Biochemist: An aspartate on a target loop stands out in this site, since side chains from every CDR of the starting nanobody meet there. The target is a polymerase nucleotidyl transferase domain-containing protein from Vibrionaceae.

Target sequence: MPAIIDKLGLEHLPLQRQLIASCLKAFEKHEDVVAAVLVGSLAGGKGDRISDADILLLTRNAFHKKASHAYQEFESDKAIAYTLTSPINDTASFRKYLLEDLTSIEIHCVDLEEKVEIAKPFQVLFDKGEVIAARLTDKPAPKHKDFPVYDHGDEGLIWELFECIKWLSRGNNDLAKGYIKRLAAKLSSSTQEKASTNPA

Starting nanobody: ELQLVESGGGLVQAGGSLTVSCAASGFAVSRNRMGWSRQAPGKERELVAYINTDGNTGYEDTVKGRFTISRDNAKNTLYLQMNSLKPEDTAMYYCARFLFRNFTVGYWGQGTQVTVSG

Co-folded model of the target and the binder:
């Protein structure tokens, strides 16, 4: 167990601690993985048993295109119910995992050429090259009422339905119902497959 | 080099219209979750509109029906058409590329000022 894990304040969430530690074990050993940051509810101390871990890895030398071995090492000892794998693009890759124990983790490899800003809440897991400080903002993440629906087509539906299950389990029934309505409307309509210029 | 450059801000009278643009380089806007955020003096930054890779869009309630986000993939440019502008729409408007659904990690432009008088 990496020493940083004991500093995250997640003693009540042993399964999420194990996921974060496993991610560090698979990725930190690689020279081109320069930094790791935990973001989202777990970083803010608001997580529970079914909260997902959101991890940003800052990488160099196109590691995001070569990361399959690291992802496979992370996967190799886990009972994974579902995986969503991103297309690899010029600067990033990601994988999302839902485990059979209902924990989940989203891992992004993002090239250092991206000038990303990291809003609160976050916790730095490691930083080999002092690359995090310049990317921190004192501005909070933008507020929003609605999460995107049908974000990754049919392959992402399991994640969207699981989010509804999480809201229901927490008593947030209106949030789950509202999301289900928006998702159903999206699936029922002939939705544009590409963005259009639509000035009023 | 990866860049987002906003333009088109300015002074406009209440009830007027304005389009702000974001020219992107170093990545394809069509392959990324993009959006517009704004920050008024003394207020928190808020997401105004987003567009996903599949073209699905979303809007903050206070701008829904007045603002339209769009993109021109050939020009690699993101737009925000703002109609029926109100003094409370006065803010710095930022183009953004988002990595997570919760919008905590993004790549931001320098912003363009929109001022609505009147």
């Amino acid at each position: 167990m990496p020493a940083i894990i004991d500093k995250l304040g997640l003693e009540h969430l042993p399964l999420q601690r194990q996921l974060i530690a496993s991610c560090l074990k698979a990725f930190e050993k690689h020279e081109d993985v320069v930094a790791a940051v935990l973001v989202g509810s777990l970083a803010g101390g608001k997580g529970d048993r079914i909260s997902d871990a959101d991890i940003l890895l800052l990488t160099r030398n196109a590691f995001h295109k070569k990361a399959s071995h690291a992802y496979q090492e992370f996967e190799s000892d886990k009972a994974i119910a579902y995986t969503l794998t991103s297309p690899i693009n010029d600067t990033a890759s990601f994988r999302k995992y839902l485990l059979e124990d209902l924990t989940s983790i989203e891992i992004h490899c993002v090239d250092l050429e991206e000038k990303v800003e990291i809003a609160k809440p976050f916790q730095v897991l490691f930083d080999k090259g002092e690359v995090i400080a310049a990317r921190l903002t004192d501005k909070p993440a933008p507020k929003h009422k609605d999460f995107p629906v049908y974000d990754h087509g049919d392959e992402g539906l399991i994640w969207e339905l699981f989010e509804c299950i999480k809201w229901l389990s927490r008593g947030n029934n209106d949030l789950a119902k509202g999301y289900i309505k928006r998702l159903a409307a999206k699936l029922s309509s002939s939705t544009q497959e590409k963005a259009s210029t639509n000035p009023a | 080099e990866l860049q987002l450059v906003e333009s088109g801000g300015g002074l406009v009278q209440a009830g007027g219209s304005l389009t702000v643009s974001c020219a992107a380089s170093g990545f394809a806007v069509s392959r990324n979750r993009m959006g517009w955020s704004r920050q008024a003096p003394g207020k928190e930054r808020e997401l105004v509109a987003y567009i996903n890779t599949d073209g699905n869009t979303g809007y903050e309630d206070t701008v829904k029906g007045r603002f339209t986000i769009s993109r021109d993939n050939a020009k690699n440019t993101l737009y925000l058409q703002m109609n029926s502008l109100k003094p409370e729409d006065t803010a710095m408007y930022y183009c953004a590329r988002f990595l997570f659904r919760n919008f905590t990690v993004g790549y931001w432009g320098q912003g363009t000022q929109v001022t609505v008088s009147g």

Structural biologist: That is target Asp151, numbering each chain sequentially rather than by an antibody scheme. Every structure here, and every verdict on whether binding rises, falls or holds, is computed rather than measured.

Biochemist: Each step mutates the incumbent, the best binder so far. What does p.Arg97Asn + p.Arg101Tyr do in CDR3?

Structural biologist: It makes binding less likely, by the model. Arg97 and Arg101 normally form salt bridges with target Glu114 and Asp151, respectively. Losing those charges may matter, but the variant cannot be placed reliably.

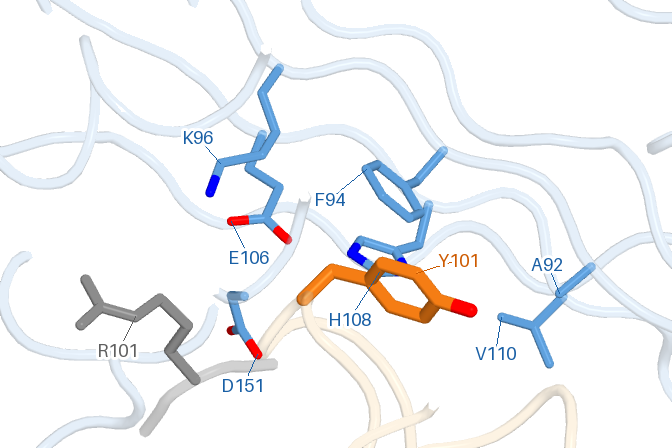
Binder p.Arg101Tyr, overlaid on the earlier pose near target Lys96, Glu106 and Asp151, with the old side chain gray, the new orange and target residues blue. Each close-up shows one of several predicted models, with close polar atoms joined by dashes; a bond that most other predictions lack is treated as absent in the text.

Biochemist: And p.Phe100Met + p.Gly106Asp, in the same loop?

Structural biologist: Also less likely to bind, by the model. Phe100 rests against target Val39, Leu56 and His108, while Gly106 pairs backbones with target Glu117. The new pose is uncertain, so lost aromatic packing and acid repulsion are only guesses.

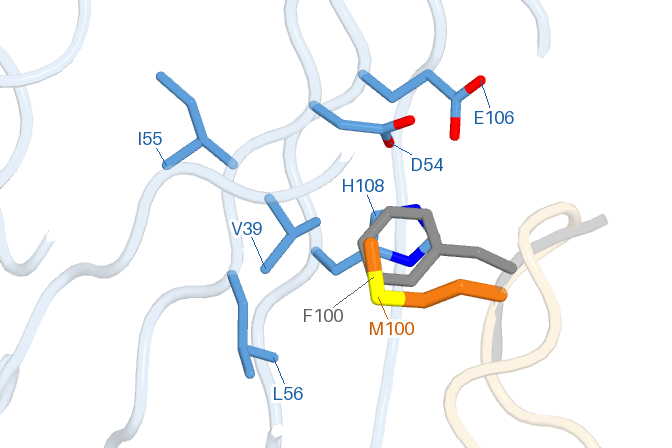
Binder p.Phe100Met among target Val39, Leu56, Glu106 and His108.

Biochemist: What about p.Ser30Gly + p.Arg31Glu in CDR1?

Structural biologist: The model rates it more likely to bind, and it becomes the incumbent. Local contacts don't explain why: before and after, position 30 has no lasting partner and position 31 only grazes target Asn89. Elsewhere, binder Asp54 gains a hydrogen bond to the backbone of target Gly153.

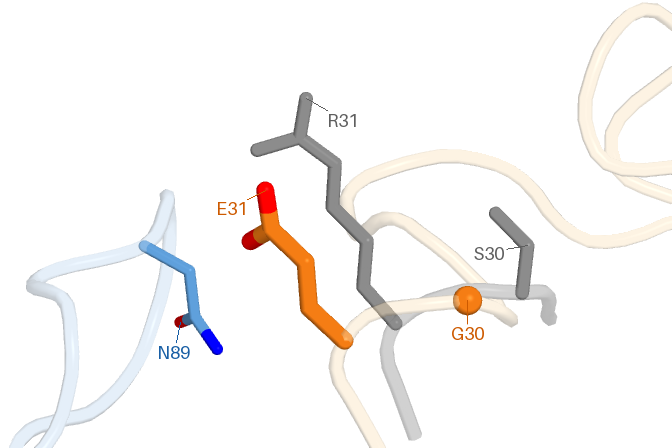
Binder p.Ser30Gly + p.Arg31Glu beside target Asn89.

Biochemist: Next, p.Asp54His + p.Asn102Asp?

Structural biologist: Far more likely to bind, by the model, so both carry forward. In CDR2, His54 keeps the Gly153 bond, lies against target Tyr150 and His152, and bonds through its backbone to target Lys186. In CDR3, Asp102 replaces glancing contacts with a like charge near the target's own Asp54. The ring's packing seems the likelier benefit, though neither mutation is isolated.

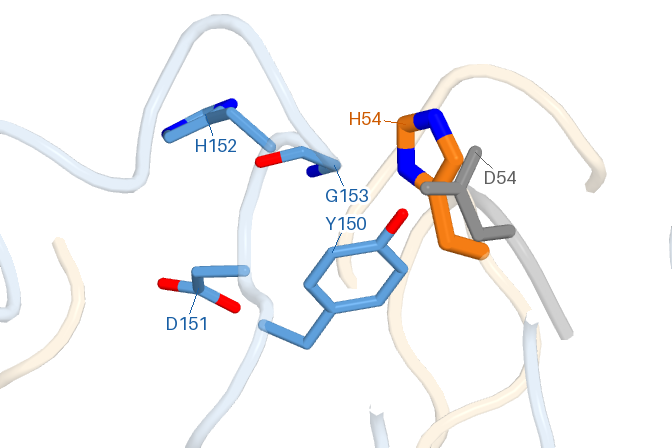
Binder p.Asp54His against target Tyr150, Asp151, His152 and Gly153.

Biochemist: How does p.Leu99Val + p.Phe103Asp fare in CDR3?

Structural biologist: Predicted binding becomes far less likely. Leu99 reaches target Val110 and Val116, whereas the shorter valine packs only against target His108. Position 103 makes light contact either way, so lost hydrophobic reach is a plausible cause.

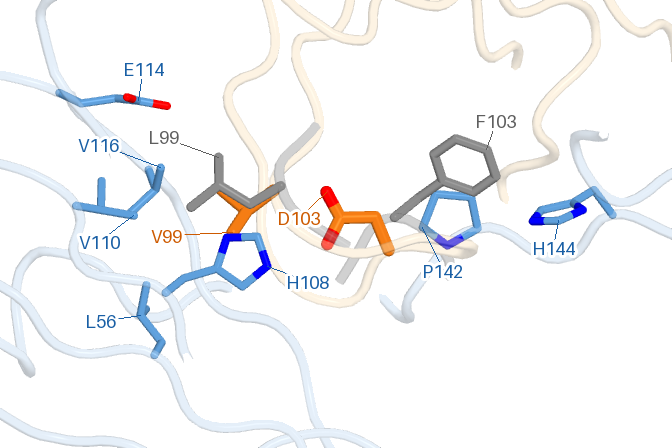
Binder p.Leu99Val + p.Phe103Asp with target His108, Val110, Val116 and Pro142.

Biochemist: And p.Arg101Glu + p.Gly106Gln?

Structural biologist: By the model, it is much less likely to bind. Arg101's bond to the backbone of target Pro148 goes; Glu101 pairs with target Lys96 but sits near the acidic Asp151. Gln106 keeps its backbone pairing, yet binder Thr104 loses its own with target Ala119. Repulsion and a disturbed backbone may both contribute.

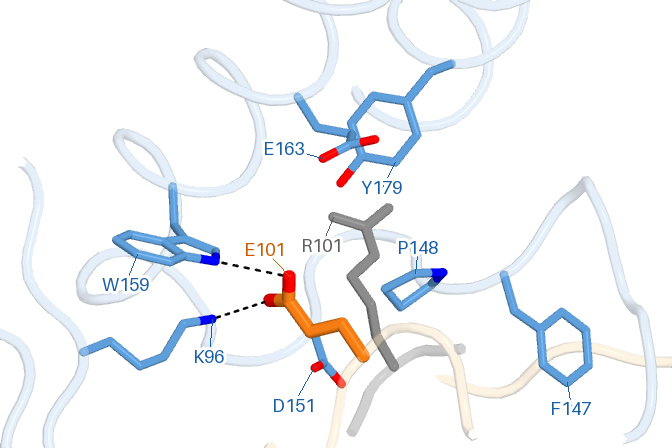
Binder p.Arg101Glu near target Lys96, Pro148 and Asp151.

Biochemist: What happens with p.His54Asp + p.Thr104Asn?

Structural biologist: Binding is far less likely in the model. Aspartate merely skims the target loop that histidine covers. Asn104 retains the backbone bond, but binder Val105 loses contact with target Leu56, suggesting looser packing in both regions.

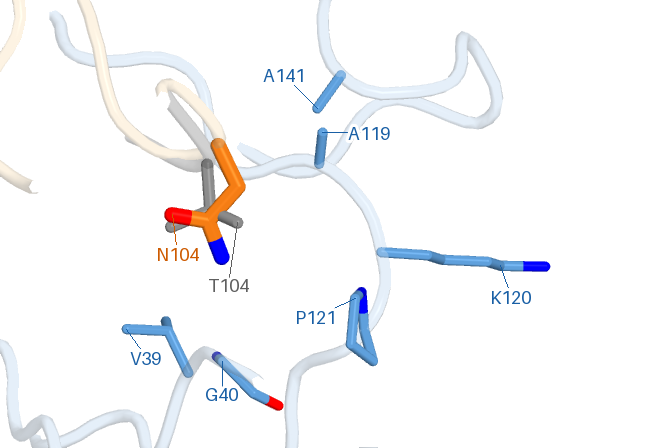
Binder p.Thr104Asn near target Val39, Gly40 and Ala119.

Biochemist: And p.His54Asp + p.Thr104Ser?

Structural biologist: Less likely to bind than the incumbent, by the model. The bonds to target Gly153 and Ala119 survive, but the ring's packing goes. Only position 104 differs from the previous step, so this milder drop suggests serine fits there better than asparagine.

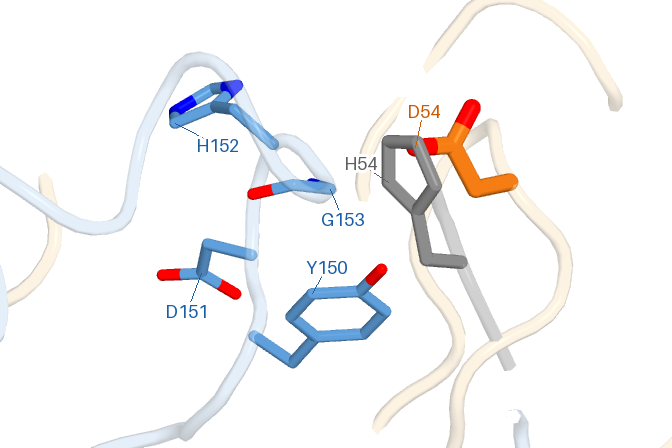
Binder p.His54Asp beside target Tyr150, His152 and Gly153.

Biochemist: What of p.His54Lys + p.Thr104Gly?

Structural biologist: The model finds it far less likely to bind. Lys54 finds no stable partner, Gly104 loses the bond to target Ala119, and the nanobody shifts. A flexible chain may be a poor substitute for the ring, and glycine may slacken CDR3.

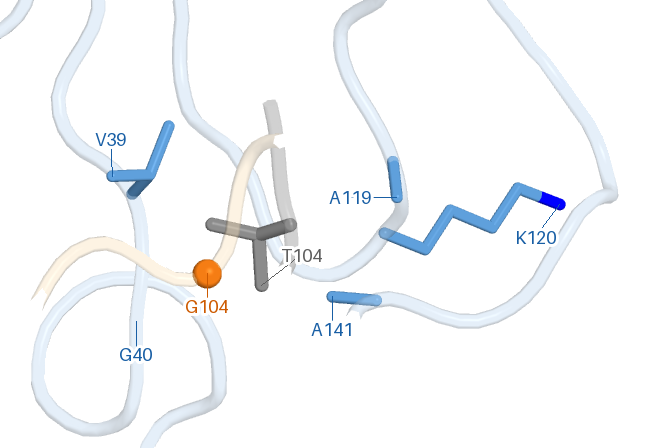
Binder p.Thr104Gly near target Val39, Ala119 and Ala141.

Biochemist: How about p.His54Tyr + p.Arg97Ile?

Structural biologist: That lowers the predicted likelihood of binding. Tyr54 still covers the target loop, though without the Gly153 hydrogen bond, and Ile97 gives up the salt bridge to target Glu114. Either polar loss could be responsible.

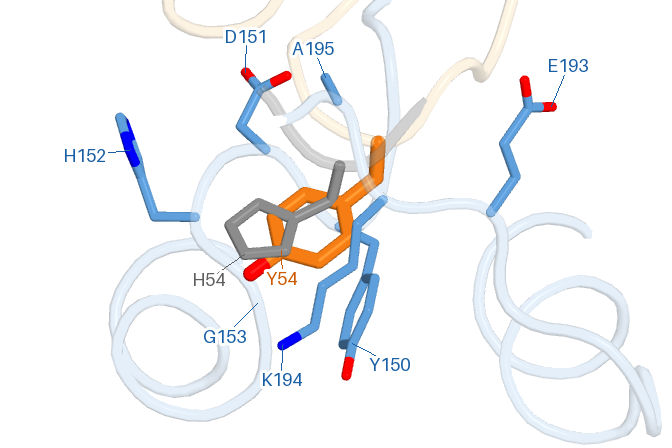
Binder p.His54Tyr against target Tyr150, Asp151, His152 and Gly153.

Biochemist: And p.Arg33Pro + p.Thr104Gly?

Structural biologist: Far less likely to bind, by the model. Proline removes CDR1's salt bridge to target Asp151 and may distort that binder loop. Gly104 keeps its backbone bond this time, but binder Arg45 loses its salt bridge to target Glu117.

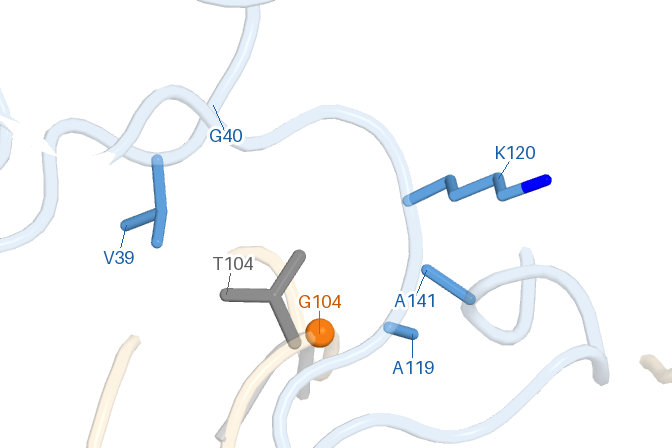
Binder p.Thr104Gly with target Gly40, Ala119 and Lys120.

Biochemist: What does p.Arg33Lys + p.Thr104Leu give?

Structural biologist: Another design modelled as far less likely to bind. Lysine preserves the bridge to target Asp151, but Leu104 loses the Ala119 bond and only brushes target Glu117. Leucine may be too bulky there, though lysine could share the blame.

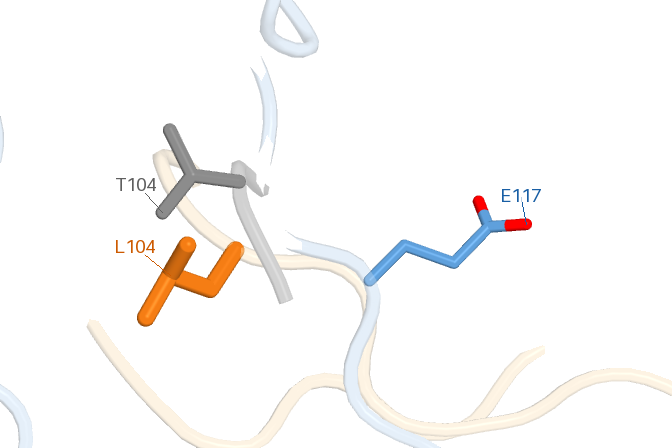
Binder p.Thr104Leu near target Glu117, with the old binder overlaid on the new pose.

Biochemist: Then p.Arg97Leu + p.Thr104Val?

Structural biologist: Its computed chance of binding is far lower, and no dependable pose emerges. Leucine cannot replace arginine's charge at target Glu114, and valine has threonine's shape without its hydroxyl, but those explanations remain inferences.

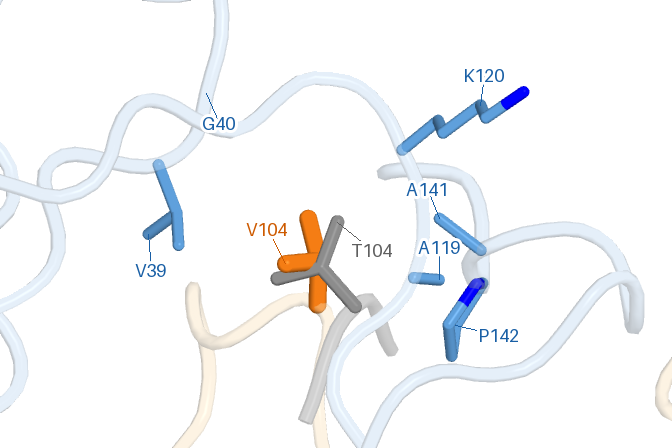
Binder p.Thr104Val near target Val39, Ala119 and Pro142.

Biochemist: And p.Thr104Gly + p.Val105Ala?

Structural biologist: Much less likely to bind, the model says. Val105 nestles among target Val39, Leu56, Val116 and Ile118, a patch alanine hardly reaches. Gly104 holds its backbone bond, which points toward lost hydrophobic packing without clearing glycine.

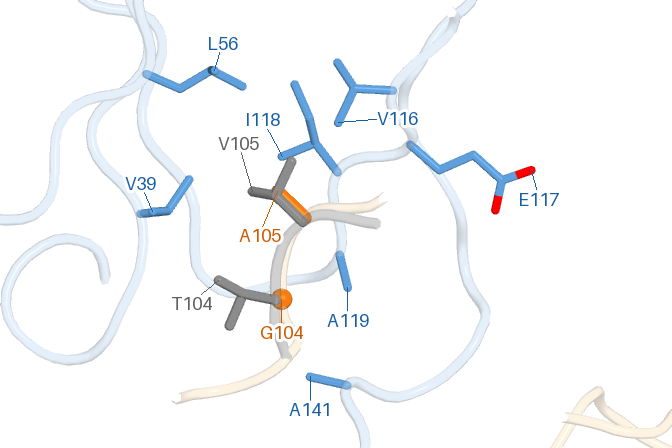
Binder p.Thr104Gly + p.Val105Ala with target Val39, Leu56, Val116 and Ile118.

Biochemist: What about p.Tyr50Glu + p.Tyr59Met in CDR2?

Structural biologist: It is about as likely to bind, by the model, so the incumbent stays. Like tyrosine, Glu50 lies against target His144 and Pro148, and it adds a hydrogen bond to His144. Position 59's backbone bond moves from target His144 to Asp146, while binder Asp61 loses its bridge to target Lys145. Gains and losses may cancel.

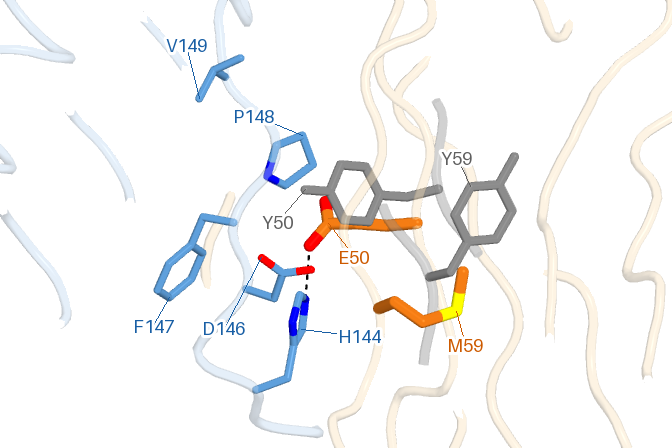
Binder p.Tyr50Glu + p.Tyr59Met beside target His144, Asp146 and Pro148.

Biochemist: And p.Asn56His + p.Gly106Ala?

Structural biologist: Binding is more likely, by the model, and both are kept. In CDR2, His56 trades asparagine's hydrogen bond to the backbone of target Val149 for packing against that residue, and still touches target Lys186. Ala106 preserves the pairing with target Glu117. Broader ring contact or a stiffer CDR3 could explain the gain.

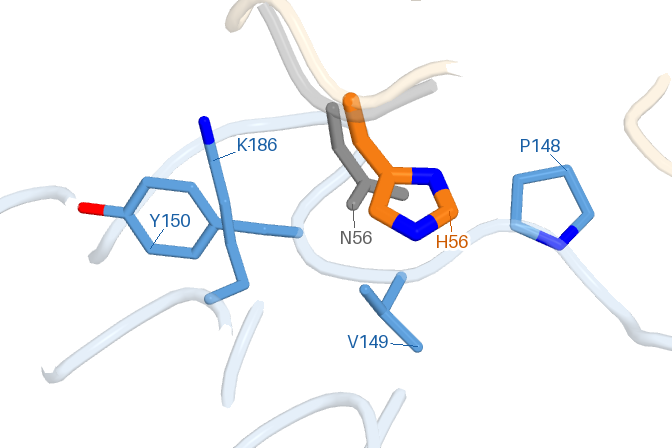
Binder p.Asn56His near target Val149 and Lys186.

Biochemist: Which design is best overall?

Structural biologist: The one carrying p.Ser30Gly + p.Arg31Glu + p.Asp54His + p.Asn56His + p.Asn102Asp + p.Gly106Ala. By the model, it is far more likely to bind than the starting nanobody.

Its sequence: ELQLVESGGGLVQAGGSLTVSCAASGFAVGENRMGWSRQAPGKERELVAYINTHGHTGYEDTVKGRFTISRDNAKNTLYLQMNSLKPEDTAMYYCARFLFRDFTVAYWGQGTQVTVSG

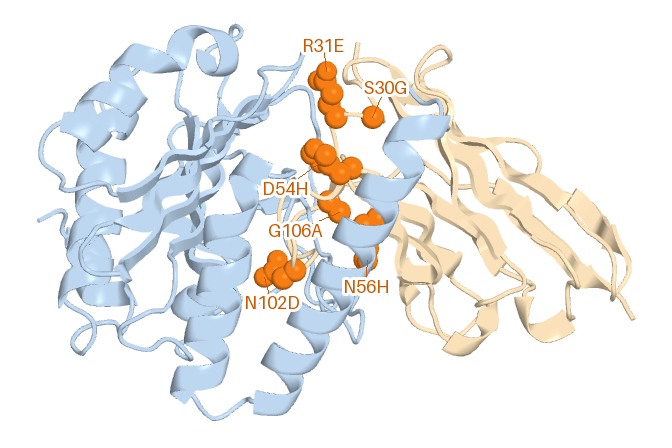
The final complex, with the target pale blue, the binder pale orange and side chains that differ from the start as orange spheres.

Biochemist: So what does this target want from a binder?

Structural biologist: The predictions favor a CDR3 that lays hydrophobic Leu99, Phe100 and Val105 on the target's strands and neighbouring loop, while positions 104 and 106 pair backbones with target Ala119 and Glu117. Threonine appears to suit 104, and something small suits 106. They also favor binder Arg33 facing target Asp151, binder Arg97 facing target Glu114, arginine at 101, and histidines at 54 and 56 along the target loop from Val149 to Gly153.

Designs fare worse when they shrink those hydrophobic side chains, replace the arginines or Thr104, or put aspartate or glutamine at 106. Since the mutations come in pairs, each single-position preference remains an inference.